# Side-chain swaps in a nanobody against a Diaphorobacter Rieske protein

The starting design is a 121-residue nanobody (VHH) that the model cannot place with any certainty on its target, a Rieske (2Fe-2S) protein from Diaphorobacter. All structures and binding effects here are inferred by computation, not observed in experiments.

Target sequence: MSDASTCPLSSLPSSSPSSPSSCLRAGRAADLAPGGRKLVFREGAEAILVMNIDGRFYALDNSCPHAGASIASGSCEGHSLSCPAHGLTFDVRSGQCTASPNLRIRTHDAQVTDGELIIRPNEP

Starting nanobody: EVQLVESGGGLVQAGGSLRLSCAASGRTSSIFLMGWFRQAPGKERTFVARIYLAWDYTYYADSVKGRFTISRDNAKNTVYLQMNSLKPEDTAIYYCAATTTYRTNDDYDYWGQGTQVTVSS

This is the structural model for those sequences.
């Protein structure tokens, strides 16, 4: 259940988020080149920031856990993404804040199948 | 299905150069990423270089940066590894790899049989 043609894209409201195959289609992978970023919006949840770092895609909630600010415009050096509001840095691979062990941004799975970028959200 | 065939290996003196080729056949239009790996005797297979075909974006292991260059020829579905300033520690079987699917962990779906590179002192 990992290719884009079998990825159910549900827009229907549901009382049970029990479907493990939920995913978001984030456009053509070729359109998000190394160094690029984009937001993927979803109903009822934080937008997901998707980044291409050296050819690898990373996905994380677009919300700094310190104060809830968007992190999408933060500077990034290697895998360290800085929140523009207060300069806290997070490792985009794990979501872990460098300076505080109790702060983490939820990360999600990203993959490319048949040229399409697919995000599989992780549950809380 | 994708098939990969490496060529260009051989024996060379330290400081010399070799160019490896990897010819891809089969369902090649769906390949997202190609790369080179190597396995020295008694050691695990390790990453050497990769190229993302959508952007011609290249990435190299630190041990080969500045000495090795990965490139491709789309008209022939061929990826090359130009290896310059070779050292004895570059001695290994070199494998070409490709994938049609990318995940963060860089799993490759298809592998060639390998070509031996031996660098003498």
């Amino acid at each position: 259940m990992s290719d884009a043609s079998t990825c159910p894209l549900s827009s229907l409201p549901s009382s049970s988020p029990s479907s493990p195959s939920s995913c978001l289609r984030a456009g053509r992978a070729a359109d998000l080149a190394p160094g690029g970023r984009k937001l993927v919006f979803r109903e009822g949840a934080e937008a997901i920031l998707v980044m291409n770092i050296d050819g690898r895609f990373y996905a994380l909630d677009n919300s700094c856990p310190h104060a809830g600010a968007s992190i999408a415009s933060g500077s990034c050096e290697g895998h360290s993404l800085s929140c523009p509001a207060h300069g806290l840095t997070f490792d985009v691979r794990s979501g872990q804040c460098t300076a505080s062990p109790n702060l983490r941004i939820r990360t999600h799975d990203a993959q490319v199948t048949d040229g399409e970028l697919i995000i599989r959200p992780n549950e809380p | 299905e994708v098939q990969l065939v490496e060529s260009g290996g051989g024996l060379v003196q330290a400081g010399g150069s070799l160019r490896l080729s990897c010819a891809a056949s089969g369902r090649t239009s769906s390949i997202f990423l190609m790369g080179w790996f190597r396995q020295a005797p008694g050691k695990e297979r390790t990453f050497v270089a990769r190229i993302y075909l959508a952007w011609d974006y290249t990435y190299y292991a630190d041990s080969v940066k500045g000495r090795f260059t990965i490139s491709r020829d789309n008209a022939k579905n061929t990826v090359y590894l130009q290896m310059n300033s070779l050292k004895p520690e570059d001695t290994a079987i070199y494998y070409c790899a490709a994938t049609t699917t990318y995940r963060t962990n860089d799993d490759y779906d298809y592998w060639g049989q390998g070509t031996q590179v031996t660098v003498s002192s």

Residues are numbered sequentially along each chain, not by an antibody scheme. Each design is built on and compared with the template, the best design up to that point.

## Y57F

Y57F, in the binder's CDR2, is predicted to destabilize the complex. Phenylalanine keeps the ring and drops the hydroxyl. Neither version has a dependable pose, so no contact accounts for the loss, and the template keeps Tyr57.

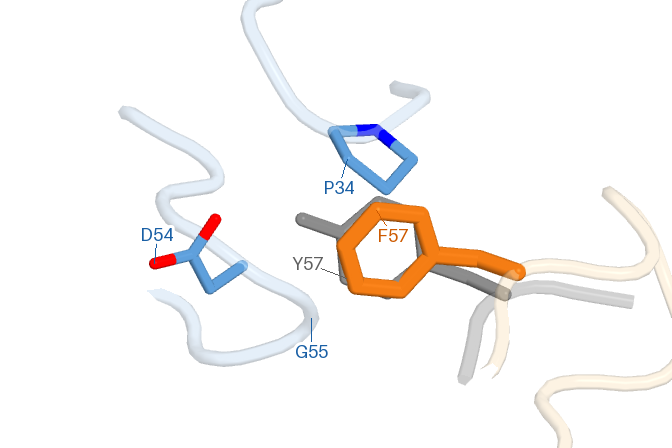
Y57F with target Pro34, Asp54 and Gly55; close-ups show the old side chain in gray, the new one in orange and target residues in blue. Dashes in these pictures mark polar contacts in a single prediction; the text goes by what most predictions agree on, which may be fewer bonds.

## Y52R

Variant Y52R, also in CDR2, shows a computed loss in affinity. A flexible, positive side chain replaces an aromatic ring, but the placement is too uncertain, before and after, to say which property matters. Tyr52 stays.

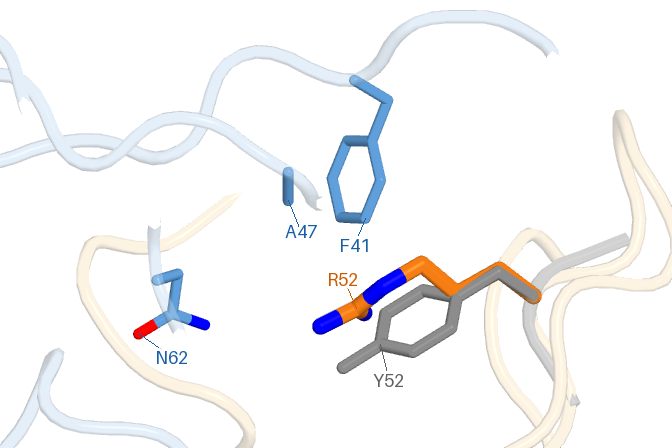
Y52R with target Phe41, Ala47 and Asn62, the old binder overlaid on the new pose.

## T104I

Per the model, T104I in CDR3 probably does little to affinity. The binder's Thr104 has no reliable contacts to compare, while Ile104 rests against target Tyr58. This nonpolar contact brings no clear benefit, and the swap is not kept.

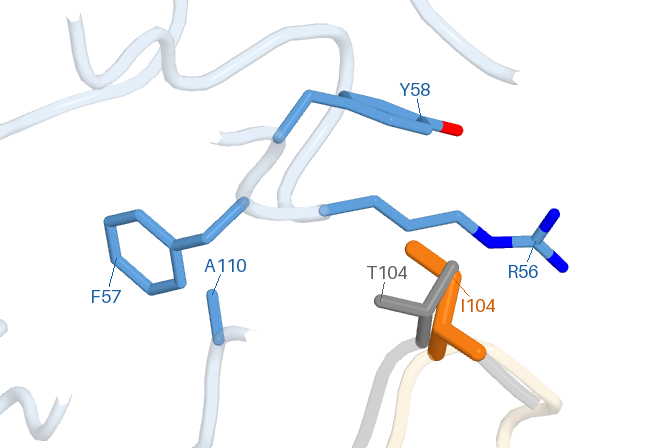
T104I with target Arg56, Phe57, Tyr58 and Ala110.

## Y57K/R103N

With Y57K/R103N in place, the binder is expected to bind worse. CDR2 gains a positive charge and CDR3 loses one. The pose remains unsettled and this design cannot separate the two effects, so both swaps are dropped.

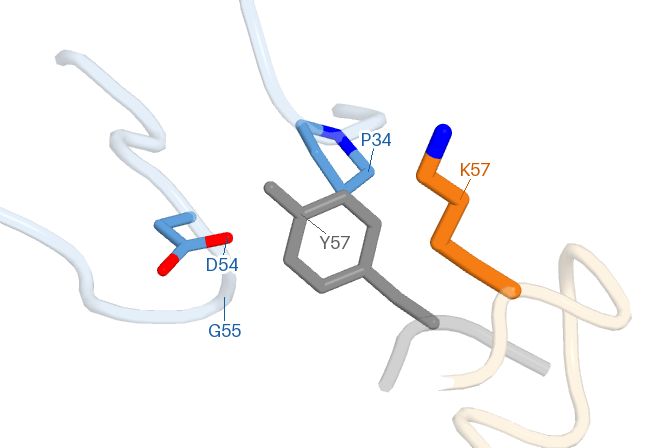
Y57K, from Y57K/R103N, with target Pro34, Asp54 and Gly55.

## Y52E/Y102L

The Y52E/Y102L variant's modelled engagement with the target likely fades. It gives up two aromatic rings, for an acid in CDR2 and a branched hydrocarbon in CDR3. No trustworthy contacts show which is responsible, and the template is unchanged.

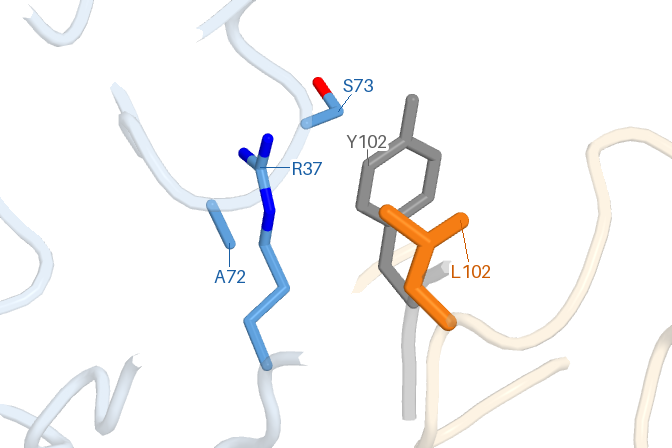
Y102L, from Y52E/Y102L, with target Arg37, Ala72 and Ser73, the old binder overlaid on the new pose.

## Y102F

Predicted affinity for the Y102F variant goes down. Only a hydroxyl is removed from CDR3, which suggests that this group is useful, although the uncertain poses identify no partner for it. The binder keeps Tyr102.

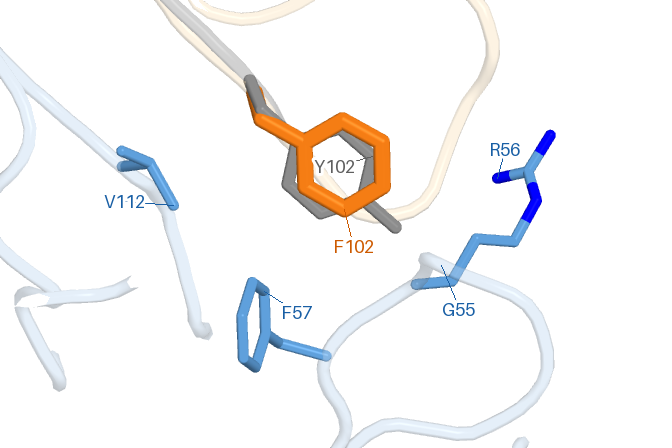
Y102F with target Gly55, Arg56, Phe57 and Val112.

## W55F

The computed outcome of W55F is a less stable complex. This CDR2 swap shrinks the ring system and removes the indole NH, a hydrogen-bond donor. Either could matter, but neither design is placed well enough to tell. Trp55 stays.

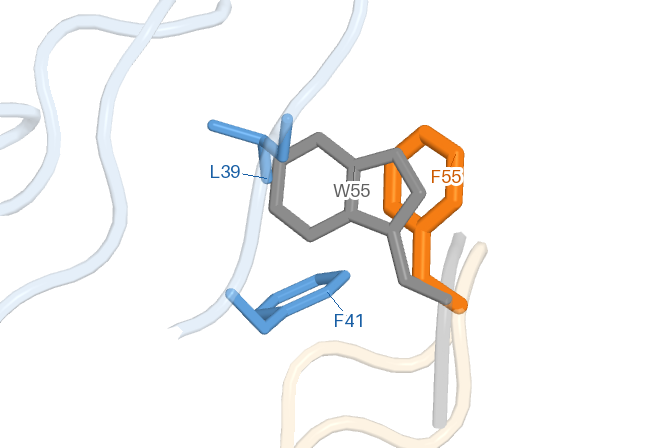
W55F with target Leu39 and Phe41, the old binder overlaid on the new pose.

## Y102K

Y102K brings a predicted loss in affinity and is discarded. Lysine offers a polar tip without a ring, whereas phenylalanine offers the reverse. Both fare worse, so the binder may need both features here, though there are no firm contacts to check.

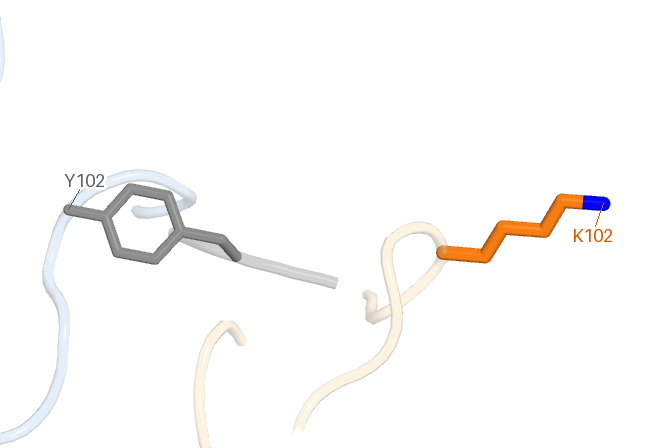
Y102K, the old binder overlaid on the new pose, with no target residue near enough to draw.

## Y57K

In the model, Y57K alone probably lowers affinity. The binder still finds no settled position, so the cause is unclear, but the lysine is evidently unfavorable even without R103N. It is not carried forward.

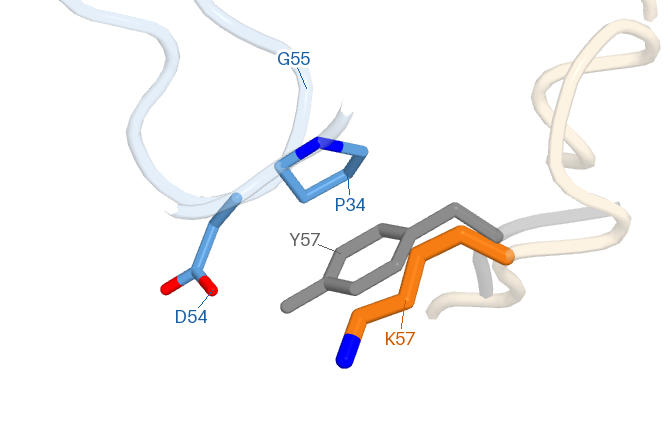
Y57K with target Pro34, Asp54 and Gly55.

## W55L

With W55L in place, the modelled binder plausibly binds worse. Leucine preserves hydrophobicity but lacks tryptophan's broad face and its donor. The poses are unreliable, yet the result hints that hydrophobicity alone is insufficient. The template retains Trp55.

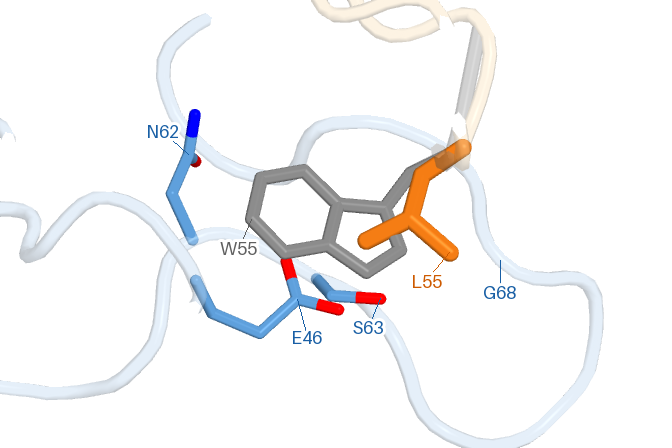
W55L with target Glu46, Asn62, Ser63 and Gly68, the old binder overlaid on the new pose.

## W55Y/Y102F

Engagement of the W55Y/Y102F variant is predicted to weaken. Both positions stay aromatic, and the pose stays unresolved. Since Y102F is unfavorable alone, this says little about tyrosine at binder position 55. Neither swap is kept.

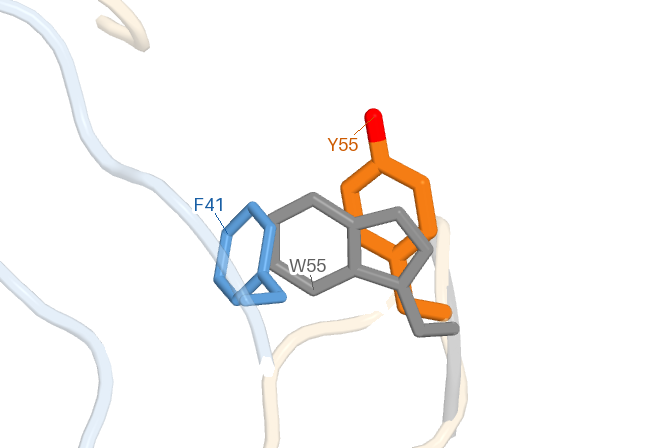
W55Y, from W55Y/Y102F, with target Phe41, the old binder overlaid on the new pose.

## R103N

Predicted affinity falls with R103N alone. A short, neutral amide replaces a long, positive side chain in CDR3, with no dependable contacts to explain the effect. Each half of Y57K/R103N is therefore unfavorable by itself, and Arg103 stays.

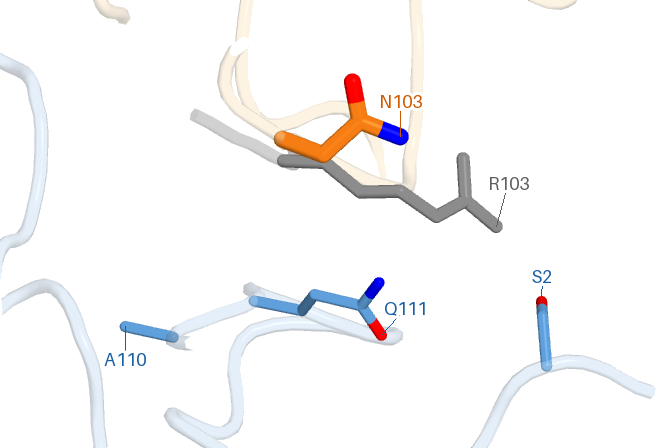
R103N with target Ser2, Ala110 and Gln111.

## Y57L

Y57L is predicted to stabilize the complex. Where the tyrosine has no reliable placement, the binder's Leu57 lies against Asp54 in a target loop. Given the results for phenylalanine and lysine, a compact, uncharged side chain may fit this spot better than a ring or a long cation. This design becomes the template.

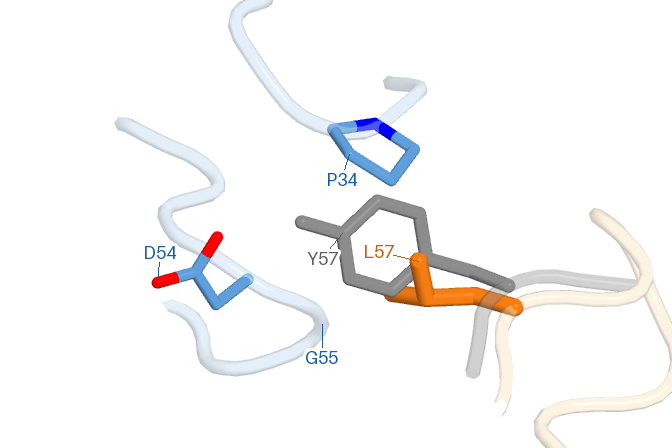
Y57L with target Pro34, Asp54 and Gly55.

## Y59N/T101V

Variant Y59N/T101V shows a large computed gain in affinity. In CDR2, Tyr59 leans on target Asp54 and hydrogen-bonds to its backbone, whereas Asn59 makes no lasting contact. In CDR3, Val101 only grazes target Gln111, Val112 and Thr113, as Thr101 does. A backbone-to-backbone hydrogen bond between binder Thr100 and target Asp114 also disappears.

These contacts do not explain the gain, and neither swap is tried alone, so the credit belongs to the pair. Both enter the template.

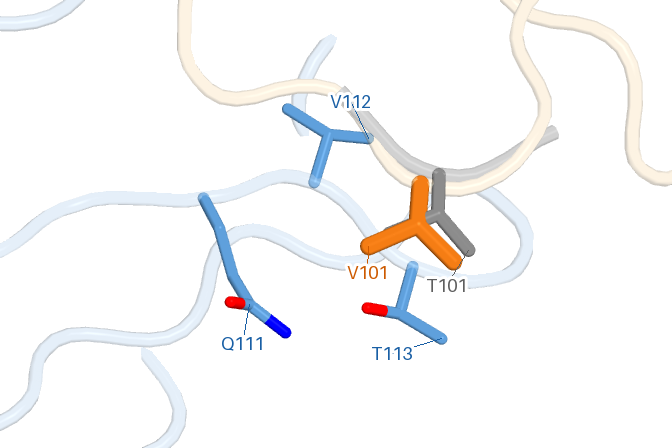
T101V, from Y59N/T101V, with target Gln111, Val112 and Thr113.

## T104N

Per the model, T104N probably boosts affinity. In the template, Thr104 just brushes target Arg56. Asn104 sits against target Arg56 and Phe57, hydrogen-bonding to the arginine through its own backbone and to the backbone of Phe57 through its side chain.

An amide is well suited to pairing with exposed backbone on a strand. That may be why asparagine helps where isoleucine is about neutral, although isoleucine is tested on an earlier template. The swap is kept.

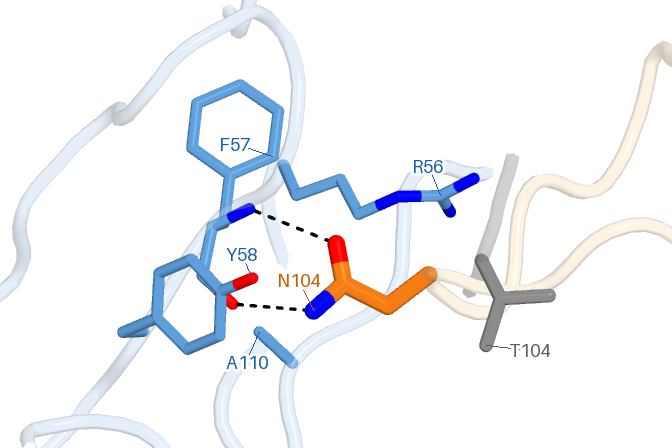
T104N with target Arg56, Phe57, Tyr58 and Ala110.

## The resulting design

The best design overall is Y57L/Y59N/T101V/T104N. It is predicted to bind far better than the start, and the model is confident of its interface.

Final nanobody: EVQLVESGGGLVQAGGSLRLSCAASGRTSSIFLMGWFRQAPGKERTFVARIYLAWDLTNYADSVKGRFTISRDNAKNTVYLQMNSLKPEDTAIYYCAATTVYRNNDDYDYWGQGTQVTVSS

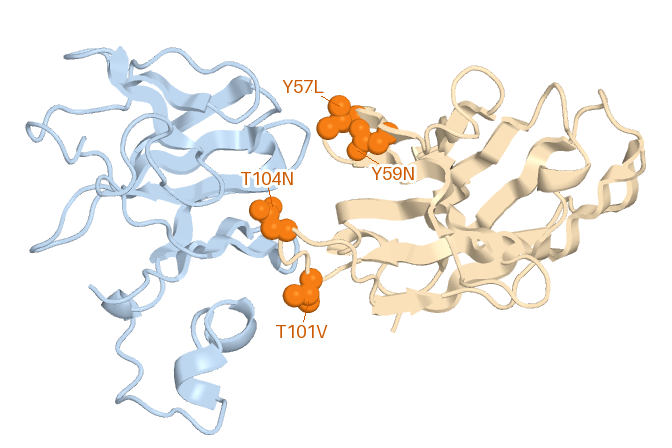
The whole final complex, with the target in pale blue, the binder in pale orange and side chains that differ from the start as orange spheres.

## What this target wants from a binder

The predictions favor aromatic cover over the target surface around Phe57. The binder's Trp55 spans target Ala30, Leu32, Ala33, Pro34 and Phe57, and hydrogen-bonds to the Ala30 backbone. Binder Tyr102 contacts target Phe57 and Val112, pairs backbones with Val112 and hydrogen-bonds to the Gly55 backbone. These roles may explain why substitutes at both positions fare poorly. Binder Phe32 adds contact with target Ala29, Phe57 and Val112, while binder Tyr52 and Ala54 meet target Gly55 and Ala30 respectively.

Polar partners complete the modelled interface. Target Asp114 takes a salt bridge from binder Arg27 and a hydrogen bond from Ser30, and target Arg56 forms a salt bridge with binder Asp106. The binder's Arg50 puts a like charge near that arginine, a possible liability that is untested.

Among the binder positions changed, the predictions favor leucine at 57, a backbone-bonding amide at 104, and Asn59 together with Val101. They disfavor phenylalanine or lysine at 57, arginine at 52, asparagine at 103, a smaller hydrophobe at 55, and losing the tyrosine hydroxyl at 102. Those cautions all come from designs with uncertain poses, so their structural reasons remain tentative.